# Mutating an antibody Fv against TsaE

The target was the tRNA threonylcarbamoyladenosine biosynthesis protein TsaE from Candidatus Woesebacteria: MEIFTKSAAETKEAGKRFANDLIKSEKTHLTAALIGDLGSGKTTFVQGFAECLGINQRILSPTFILMRKYLVTNFPDRFKGLYHVDFYRIPENPHEEARNLGLFELWGQVGNIVLIEWGEKVKDLLPLDSYLVEFKHQGQGIRNIAVNTLKR

The starting heavy (HC) and light (LC) variable domains, each numbered sequentially: VH: EVQLVESGGGVVQPGRSLRLSCAASGFTSSLILDHWVRQAPGKGLEWVAVIWYKSTRKYYADSVKGRFTISRDNSKSTLYLQMNNLRAEDTAVYYCARLTLEDPTESTQQQEINWYWGQGTLVTVSS VL: QSVLTQPPSVSAAPGQKVTISCSGSSSNPGLDEVSWYQQLPGTAPKLLIYDDDERPSGIPDRFSGSKSGTSATLGITGLQTGDEADYYCGTESDKPFTYVFGGGTKLTVL

The two are predicted to dock like this:
């Protein structure tokens, strides 16, 4: 998937499209690293993704607690929870922090959706079936959101 | 059912040290952040320090950095504040406070955040 | 003073509504998620509101919170004499992993 957006509303819609692609795929888990500069629309993308899964709560950046958990109730045979992780504030040792949060026990597991802002900090630790969602400026207020699979 | 109980306050001279303790009981949450917050007589709340779950990260207010050390002994369920080189402006009631992240339920569908507070222990720094 | 500004006092009669403001700057906090705390005379603080507008279990719905830009508001309706207390806002600071409280607001119920 590659999408060009000009607004927060279009970025949110891109998040909804990614969630809908997951729903259509028959997958029972997802791990994605969200990669981009501050203000690139990562959290807005997560909001759209979450809304498509029936999570109506306002999605807040996890901040210094690093991770927030939401129940997914609309797909009871496939998904249990959405984990929104943000590594922006981690100054060092992201591997140790991933361990302390229990990410190794969460990602790749049936029922778990894990979305990691600043996930490039733990790229070498991600499950092999993870996605990379890259947010890049294209100039003139346009942004490119590209979804690719993790490559070795 | 949850409880935080501070101890170790008292009257000490400037330049001396004191260690505060906070005993925690009844908590079941796996994600906690423990804080010390102080309140000088007749004044507002001032955040002092935080220690993260598993004691992996510690942060301090600028006013106490380098003088105070927060720590936790998980085997005793006890939080500590080591206060060195005390000054008159450190005179306050010291509260321990625990921030918990509760797992979502079907009714809430999101994590609930709670802050639990002890009743405080008075530290007086006076000549 | 703290970097979060609250009025020093507010007052109203039983049964009325009050609001208490909490103002920050765009640089601190740029108001991240705001919490509100009640401190009854001679007691420890108690959480009323977290994540700007969420009530923990056991807090009645006559307490409400909102946030707009760099300003947050605690609303209290149906005032009771037992609501007479000091009220603090608090938020995470943009300095890594630090916290700040507002200066506090004394509510008097006349």
């Amino acid at each position: 998937m590659e999408i060009f957006t000009k607004s927060a509303a279009e970025t949110k819609e891109a998040g909804k499209r990614f969630a809908n692609d997951l729903i259509k795929s028959e997958k029972t888990h997802l791990t994605a690293a969200l990669i981009g500069d501050l203000g690139s629309g990562k959290t807005t993308f997560v909001q759209g993704f979450a809304e498509c899964l029936g999570i109506n709560q306002r999605i807040l950046s996890p901040t210094f607690i690093l991770m927030r958990k939401y129940l997914v109730t609309n797909f009871p045979d496939r998904f249990k929870g959405l984990y929104h992780v943000d590594f922006y504030r981690i100054p060092e040792n992201p591997h140790e922090e991933a361990r302390n949060l229990g990410l190794f026990e969460l990602w790749g597991q049936v029922g778990n959706i894990v979305l990691i802002e600043w996930g490039e900090k733990v790229k070498d630790l991600l499950p092999l079936d993870s996605y990379l969602v890259e947010f890049k400026h294209q100039g003139q207020g346009i942004r490119n959101i590209a979804v690719n699979t993790l490559k070795r | 059912e949850v409880q935080l109980v501070e101890s170790g306050g008292g009257v000490v001279q400037p330049g001396r040290s004191l260690r505060l303790s906070c005993a925690a009981s009844g908590f079941t949450s796996s994600l906690i952040l423990d804080h010390w917050v102080r309140q000088a007589p007749g004044k507002g709340l001032e955040w002092v320090a935080v220690i993260w779950y598993k004691s992996t990260r510690k942060y301090y207010a600028d006013s106490v950095k380098g003088r105070f050390t927060i720590s936790r002994d998980n085997s005793k369920s006890t939080l500590y504040l080591q206060m060195n080189n005390l000054r008159a402006e450190d005179t306050a009631v010291y509260y321990c406070a625990r921030l918990t992240l509760e797992d979502p339920t079907e009714s809430t569908q999101q994590q609930e955040i709670n802050w639990y507070w002890g009743q405080g222990t008075l530290v007086t720094v006076s000549s | 003073q703290s970097v979060l500004t609250q009025p020093p006092s507010v007052s109203a009669a039983p049964g009325q509504k009050v609001t208490i403001s909490c103002s920050g700057s765009s640089s601190n906090p740029g108001l991240d998620e705001v919490s509100w705390y009640q401190q009854l005379p001679g007691t420890a603080p108690k959480l009323l509101i977290y994540d700007d507008d969420e009530r923990p279990s056991g807090i009645p719905d006559r307490f409400s919170g909102s946030k707009s830009g760099t300003s947050a508001t605690l609303g209290i309706t149906g005032l009771q004499t037992g609501d007479e207390a000091d009220y603090y806002c608090g938020t995470e600071s943009d300095k890594p992993f630090t916290y700040v409280f507002g200066g506090g607001t004394k509510l008097t119920v006349l």

All structures and effects came from comparing predicted complexes, and none was measured.

## HC Tyr53Phe/Asp103Arg

HC Tyr53 hydrogen-bonded to the backbone of target Asn100, and HC Asp103 grazed target Lys69. Prediction placed this variant far below the baseline, the starting design. No reliable pose emerged, so the lost hydroxyl and the reversed charge both remained possible causes.

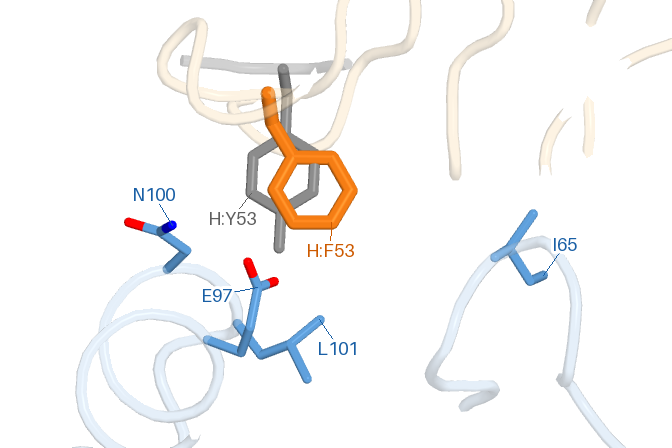
HC Tyr53Phe (old side chain gray, new orange) with target Ile65, Glu97, Asn100 and Leu101 (blue). Each close-up shows one of several predicted models, with close polar atoms joined by dashes; some don't hold up in repeat predictions, and the text doesn't count them.

## HC Trp52Val/Glu106Lys and LC Glu92Trp

HC Trp52 lay against target Phe64 and Leu66, HC Glu106 brushed target Leu71, and LC Glu92 touched target Phe64. Modelled in complex, the variant seemed about the same as a binder and was dropped. HC Val52 made no lasting contact, while HC Lys106 and LC Trp92 kept their predecessors' partners. LC Asp32 lost its salt bridge to target Arg89. The HC tryptophan appeared dispensable, unless the new LC one compensated.

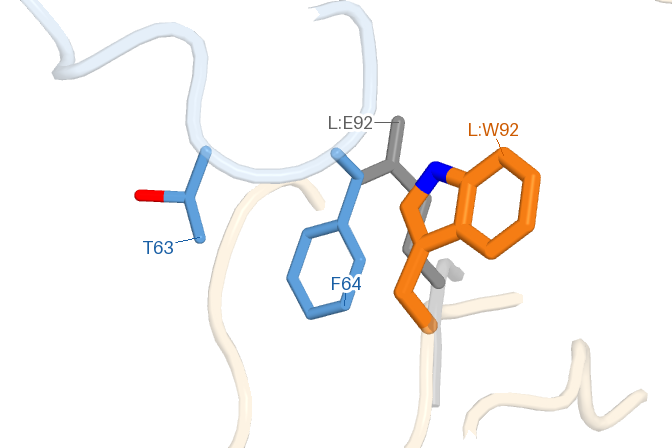
LC Glu92Trp with target Thr63 and Phe64.

## HC Thr56Val/Thr108Ser/Ile113Pro

HC Thr56 had no stable contact, the HC Thr108 backbone hydrogen-bonded to target Gln57, and HC Ile113 grazed target Arg68. The predicted effect on binding was strongly unfavorable. The complex could not be modelled reliably; proline may have distorted CDR-H3, but was not tested alone.

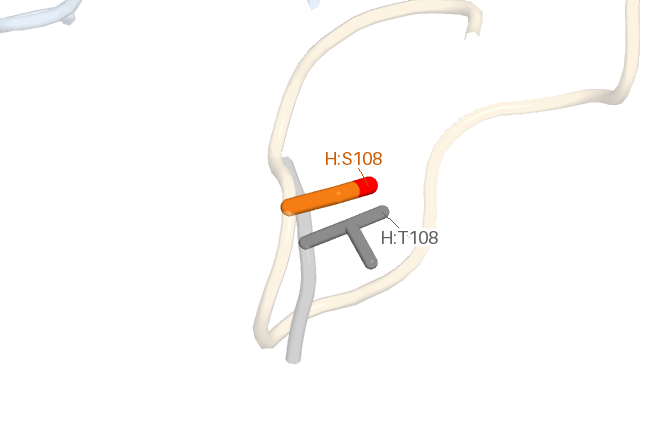
HC Thr108Ser, with no target residue near enough to draw.

## HC Trp52Arg/Lys54His

In CDR-H2, HC Trp52 covered target Phe64 and Leu66, and HC Lys54 rested on target Asn100. Prediction put the variant above the baseline, and both mutations were kept. HC Arg52 still touched Leu66, hydrogen-bonded to the Phe64 backbone and formed a salt bridge with target Glu97, while HC His54 only skimmed Asn100. Arginine plausibly suited this mixed surface, offering an aliphatic stem for packing and a charged tip for polar partners, though its contribution was not isolated.

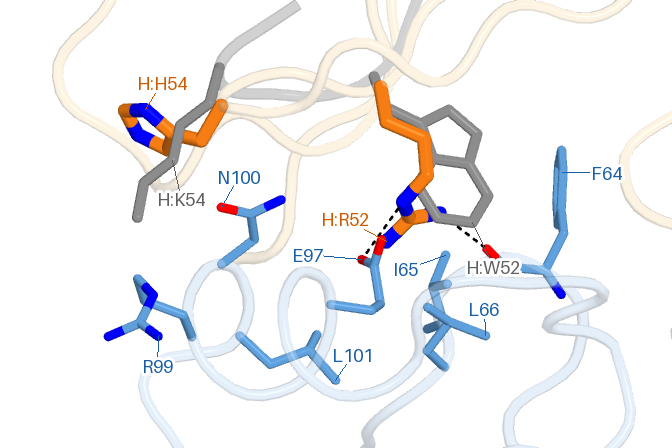
HC Trp52Arg/Lys54His with target Phe64, Leu66, Glu97 and Asn100.

## HC Leu33Tyr/His35Tyr and LC Asp51Glu

HC Leu33 and His35 both touched target Phe64; LC Asp51 engaged target Arg58, Leu60 and Arg68. The modelled variant seemed to bind about as well, and the baseline stayed. HC Tyr33 gained a hydrogen bond to the Phe64 backbone as HC Arg52 lost its own, and HC Tyr35 hardly reached Phe64. LC Glu51 kept the Leu60 contact and Arg68 salt bridge but lost the backbone bond to Arg58. Gains and losses probably cancelled.

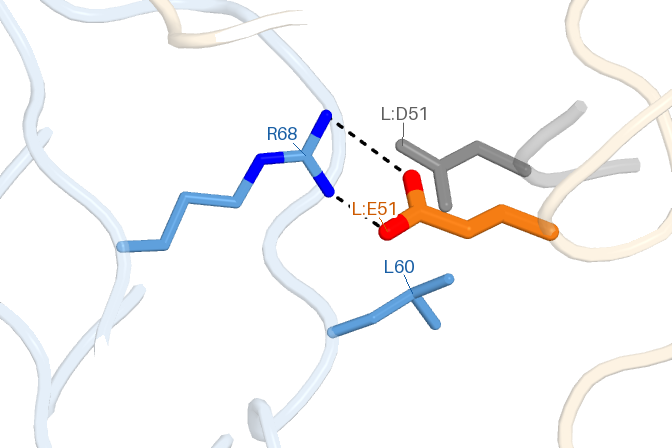
LC Asp51Glu with target Leu60 and Arg68.

## HC Thr56Ser/Gln110Gly/Glu112Gln

HC Thr56 grazed target Glu96, HC Gln110 lay against target Gln57 and Tyr70, and HC Glu112 had no regular partner. The computed effect on binding was favorable, and this became the baseline. HC Ser56 and Gln112 made no stable contacts, but the HC Gly110 backbone bonded to Gln57 in place of HC Thr108. HC Gln109 traded side-chain bonds at target Leu71 and Thr73 for bonds to the Gly54 and Asn56 backbone and packing on Ile55. Glycine may have let its neighbor settle against this target loop.

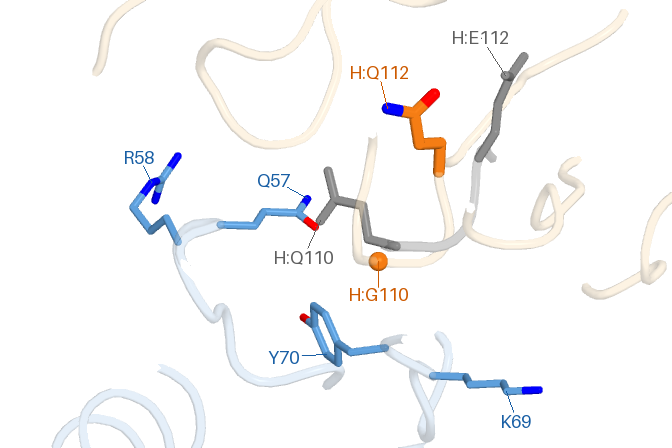
HC Gln110Gly/Glu112Gln with target Gln57, Arg58, Lys69 and Tyr70.

## HC Gln109Gly/Gln111Asp

HC Gln109 held the target's Gly54–Gln57 loop and Leu71 backbone, while HC Gln111 bonded to and lay against target Lys69. Prediction placed the variant roughly level with the baseline, which was retained. Both positions kept their backbone-to-backbone bonds. HC Gly109 gave up the loop, but HC Asp111 gained a salt bridge to target Arg68, perhaps offsetting that loss.

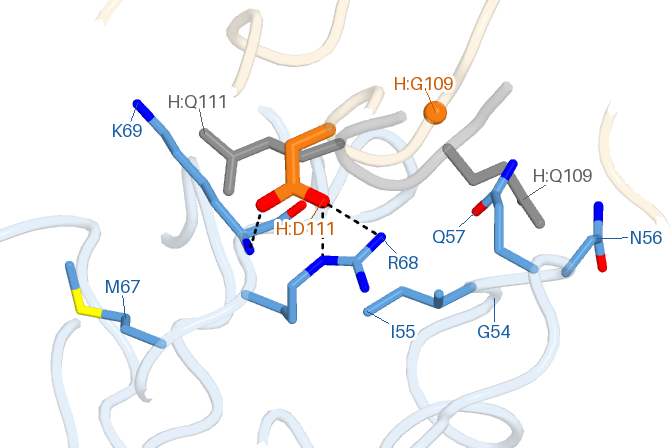
HC Gln109Gly/Gln111Asp with target Gly54–Gln57 and Met67–Lys69.

## LC Asp94Glu

LC Asp94, in CDR-L3, only brushed target Arg89. In the model, the variant seemed no different as a binder and was not kept. The longer glutamate made the same glancing contact, suggesting a peripheral position.

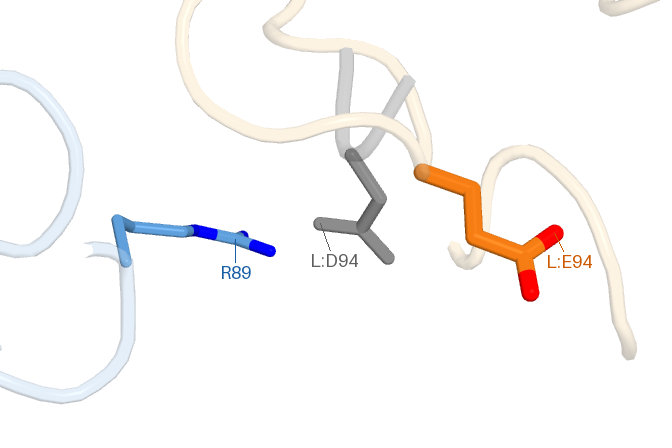
LC Asp94Glu with target Arg89.

## HC Pro104Asp/Ile113Gly and LC Phe97Tyr

HC Pro104 sat on target Lys69 and Leu71, HC Ile113 grazed target Arg68, and LC Phe97 lay along target Arg89, Ile90 and Pro91. The expected effect on binding was severely unfavorable. Without a dependable pose, contacts could not explain it. Removing a proline and adding a glycine might have made CDR-H3 too flexible.

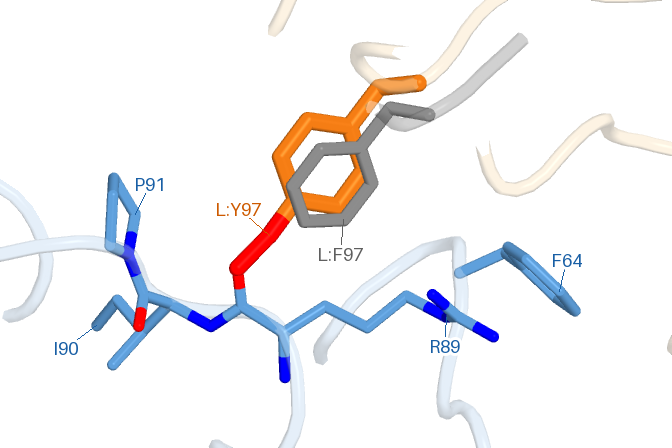
LC Phe97Tyr with target Phe64, Arg89, Ile90 and Pro91.

## HC Leu33Val/Glu106Tyr

HC Leu33 touched target Phe64, and HC Glu106 touched target Thr73. The variant was predicted to fall below the baseline. Both replacements kept those partners, leaving the cause unclear, although HC Gly110 lost its bond to target Gln57.

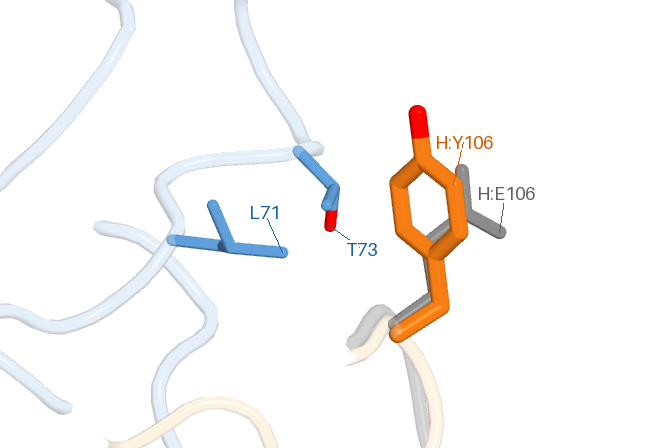
HC Glu106Tyr with target Leu71 and Thr73.

## HC Arg57Met/Gln109Asn and LC Glu92Met

HC Arg57 paired with target Glu97 and bonded to the target Glu92 backbone. HC Gln109 held the target's Gly54–Gln57 loop, and LC Glu92 touched target Phe64 and paired with target Arg89. Modelled in complex, the variant seemed a weaker binder. The methionines removed both salt bridges, and the shorter HC Asn109 kept only its backbone bond to target Leu71. Losing so much polar pairing was the likely cost.

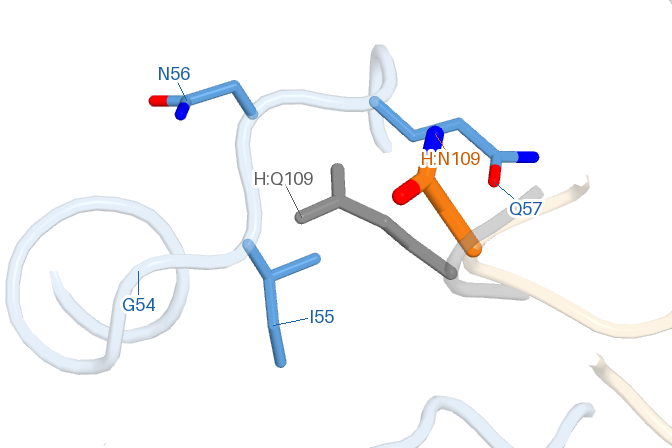
HC Gln109Asn with target Gly54, Ile55, Asn56 and Gln57.

## HC Ser55Gly/Gln111Val

HC Ser55 rested on target Asn100, and HC Gln111 bonded to target Lys69 through both side chain and backbone. The predicted effect on binding was highly unfavorable. HC Gly55 lost contact. HC Val111 kept the backbone pairing and touched target Arg68, but lacked the side-chain hydrogen bond that glutamine and aspartate had both made. That may have mattered, though it hardly explained so large a drop.

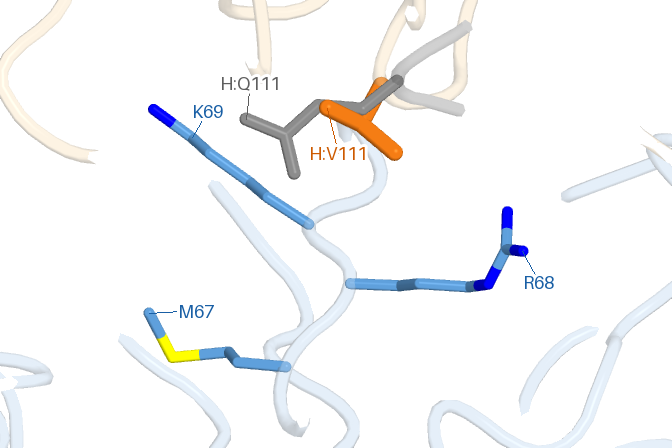
HC Gln111Val with target Met67, Arg68 and Lys69.

## HC Arg52Tyr/Thr108Val/Ile113Val

HC Arg52 bonded to the target Phe64 backbone and touched target Leu66; HC Thr108 and Ile113 skimmed target Gln57 and Arg68, respectively. Prediction put the variant below the baseline. HC Tyr52 kept the bond but lost Leu66, and both valines remained marginal. HC Arg57 and Gln109 also shed hydrogen bonds, suggesting that the disturbance had spread.

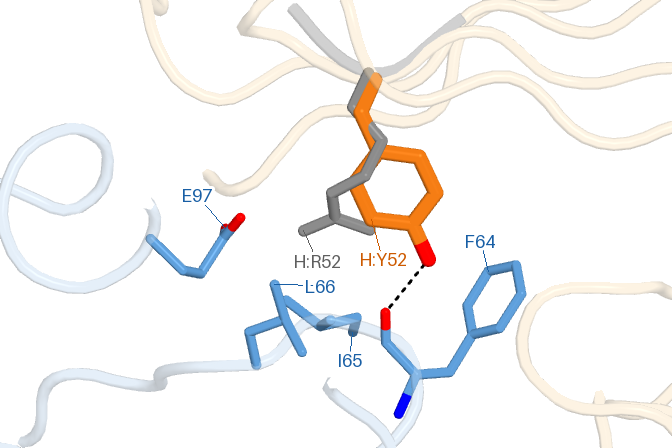
HC Arg52Tyr with target Phe64, Ile65, Leu66 and Glu97.

## HC Leu33Phe/Arg57Asn/Pro104Arg

HC Leu33 touched target Phe64, HC Arg57 paired with target Glu97, and HC Pro104 sat on target Lys69 and Leu71. The modelled variant appeared to bind more weakly. HC Phe33 shifted to target Ile65, HC Asn57 hydrogen-bonded to target Glu97 and Asn100, and HC Arg104 found no stable partner. Neutral hydrogen bonds probably did not repay the lost salt bridge and proline packing.

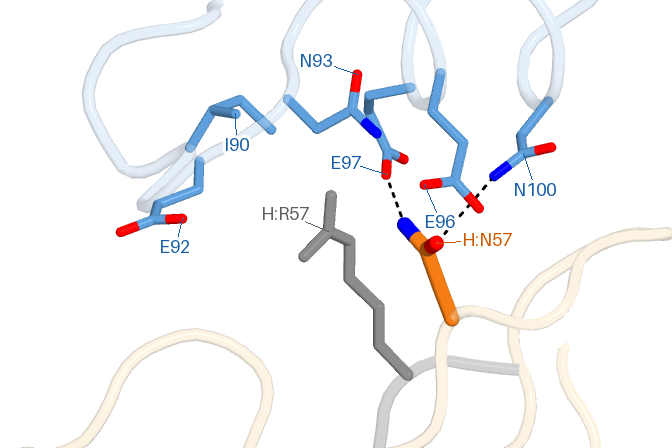
HC Arg57Asn with target Glu92, Glu96, Glu97 and Asn100.

## HC Pro104Ile and LC Asp32Glu

HC Pro104 contacted target Lys69 and Leu71, and LC Asp32 formed a salt bridge with target Arg89. The computed effect on binding was unfavorable. HC Ile104 kept both contacts, whereas LC Glu32 lost the bridge and merely brushed target Thr63. That bridge had disappeared earlier without a net penalty, so proline's rigidity may also have counted.

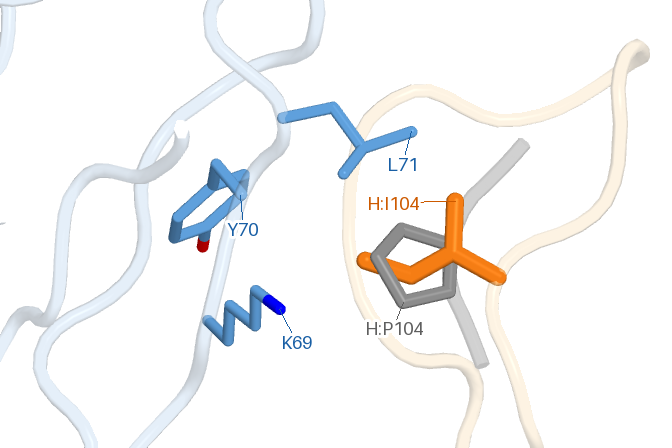
HC Pro104Ile with target Lys69, Tyr70 and Leu71.

## HC Leu33Ser

HC Leu33, in CDR-H1, lay against target Phe64. Prediction placed this single mutation above the baseline, and it was kept. HC Ser33 scarcely touched Phe64, but HC Leu99 now packed there. HC Arg57 lost its bond to the target Glu92 backbone, and HC Pro104 left target Lys69. Serine may have made room for HC Leu99, a contact not gained in the variants carrying the larger valine, phenylalanine or tyrosine.

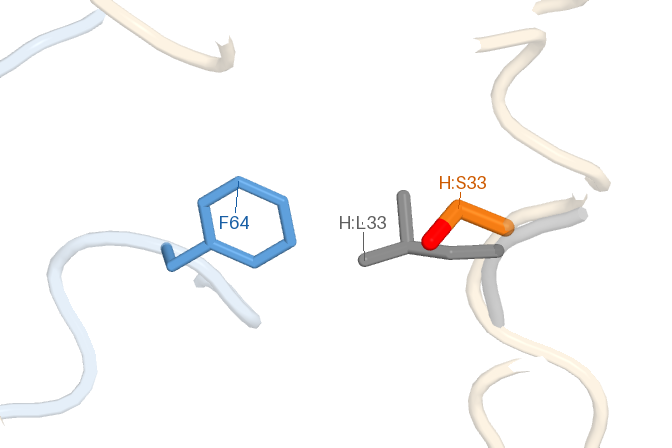
HC Leu33Ser with target Phe64.

## HC Leu33Ser/Trp52Arg/Lys54His/Thr56Ser/Gln110Gly/Glu112Gln

The best design combined these mutations with an unchanged LC. Its interface was confidently modelled, and it was predicted to bind far better than the start.

Final sequences: VH: EVQLVESGGGVVQPGRSLRLSCAASGFTSSLISDHWVRQAPGKGLEWVAVIRYHSSRKYYADSVKGRFTISRDNSKSTLYLQMNNLRAEDTAVYYCARLTLEDPTESTQGQQINWYWGQGTLVTVSS VL: QSVLTQPPSVSAAPGQKVTISCSGSSSNPGLDEVSWYQQLPGTAPKLLIYDDDERPSGIPDRFSGSKSGTSATLGITGLQTGDEADYYCGTESDKPFTYVFGGGTKLTVL

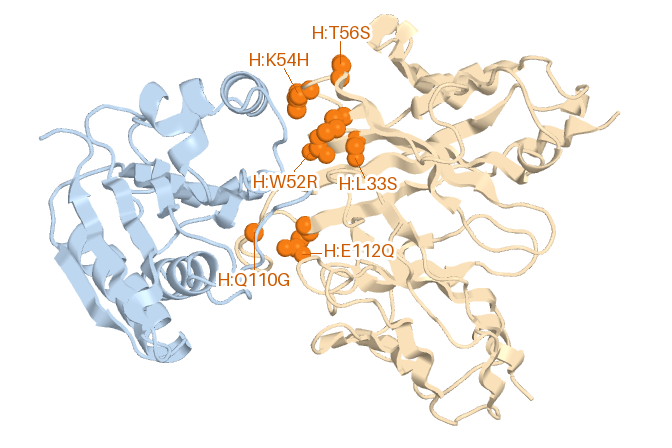
The final complex, with target pale blue, binder pale orange and mutated side chains as orange spheres.

## What the predictions favored

Predictions favored a CDR-H3 whose backbone paired with target Lys69 and Leu71, with proline at HC 104, glycine at HC 110 beside Gln109, and a hydrogen-bonding side chain at HC 111. Around target Phe64–Leu66, they favored a small serine at HC 33, leaving the packing to hydrophobic HC Ile32, Leu99 and Leu101 and LC Phe97.

Polar complementarity completed the site. HC Arg52 bonded to the target Phe64 backbone, and HC Arg57 faced target Glu92, Glu96 and Glu97. Acidic LC residues 51–53 met target Arg58 and Arg68, while LC Asp32 and Glu92 met target Arg89.

The predictions argued against replacing HC Arg57 or Pro104, putting valine at HC 111, or putting proline or glycine at HC 113, although each of these warnings came from variants with several mutations.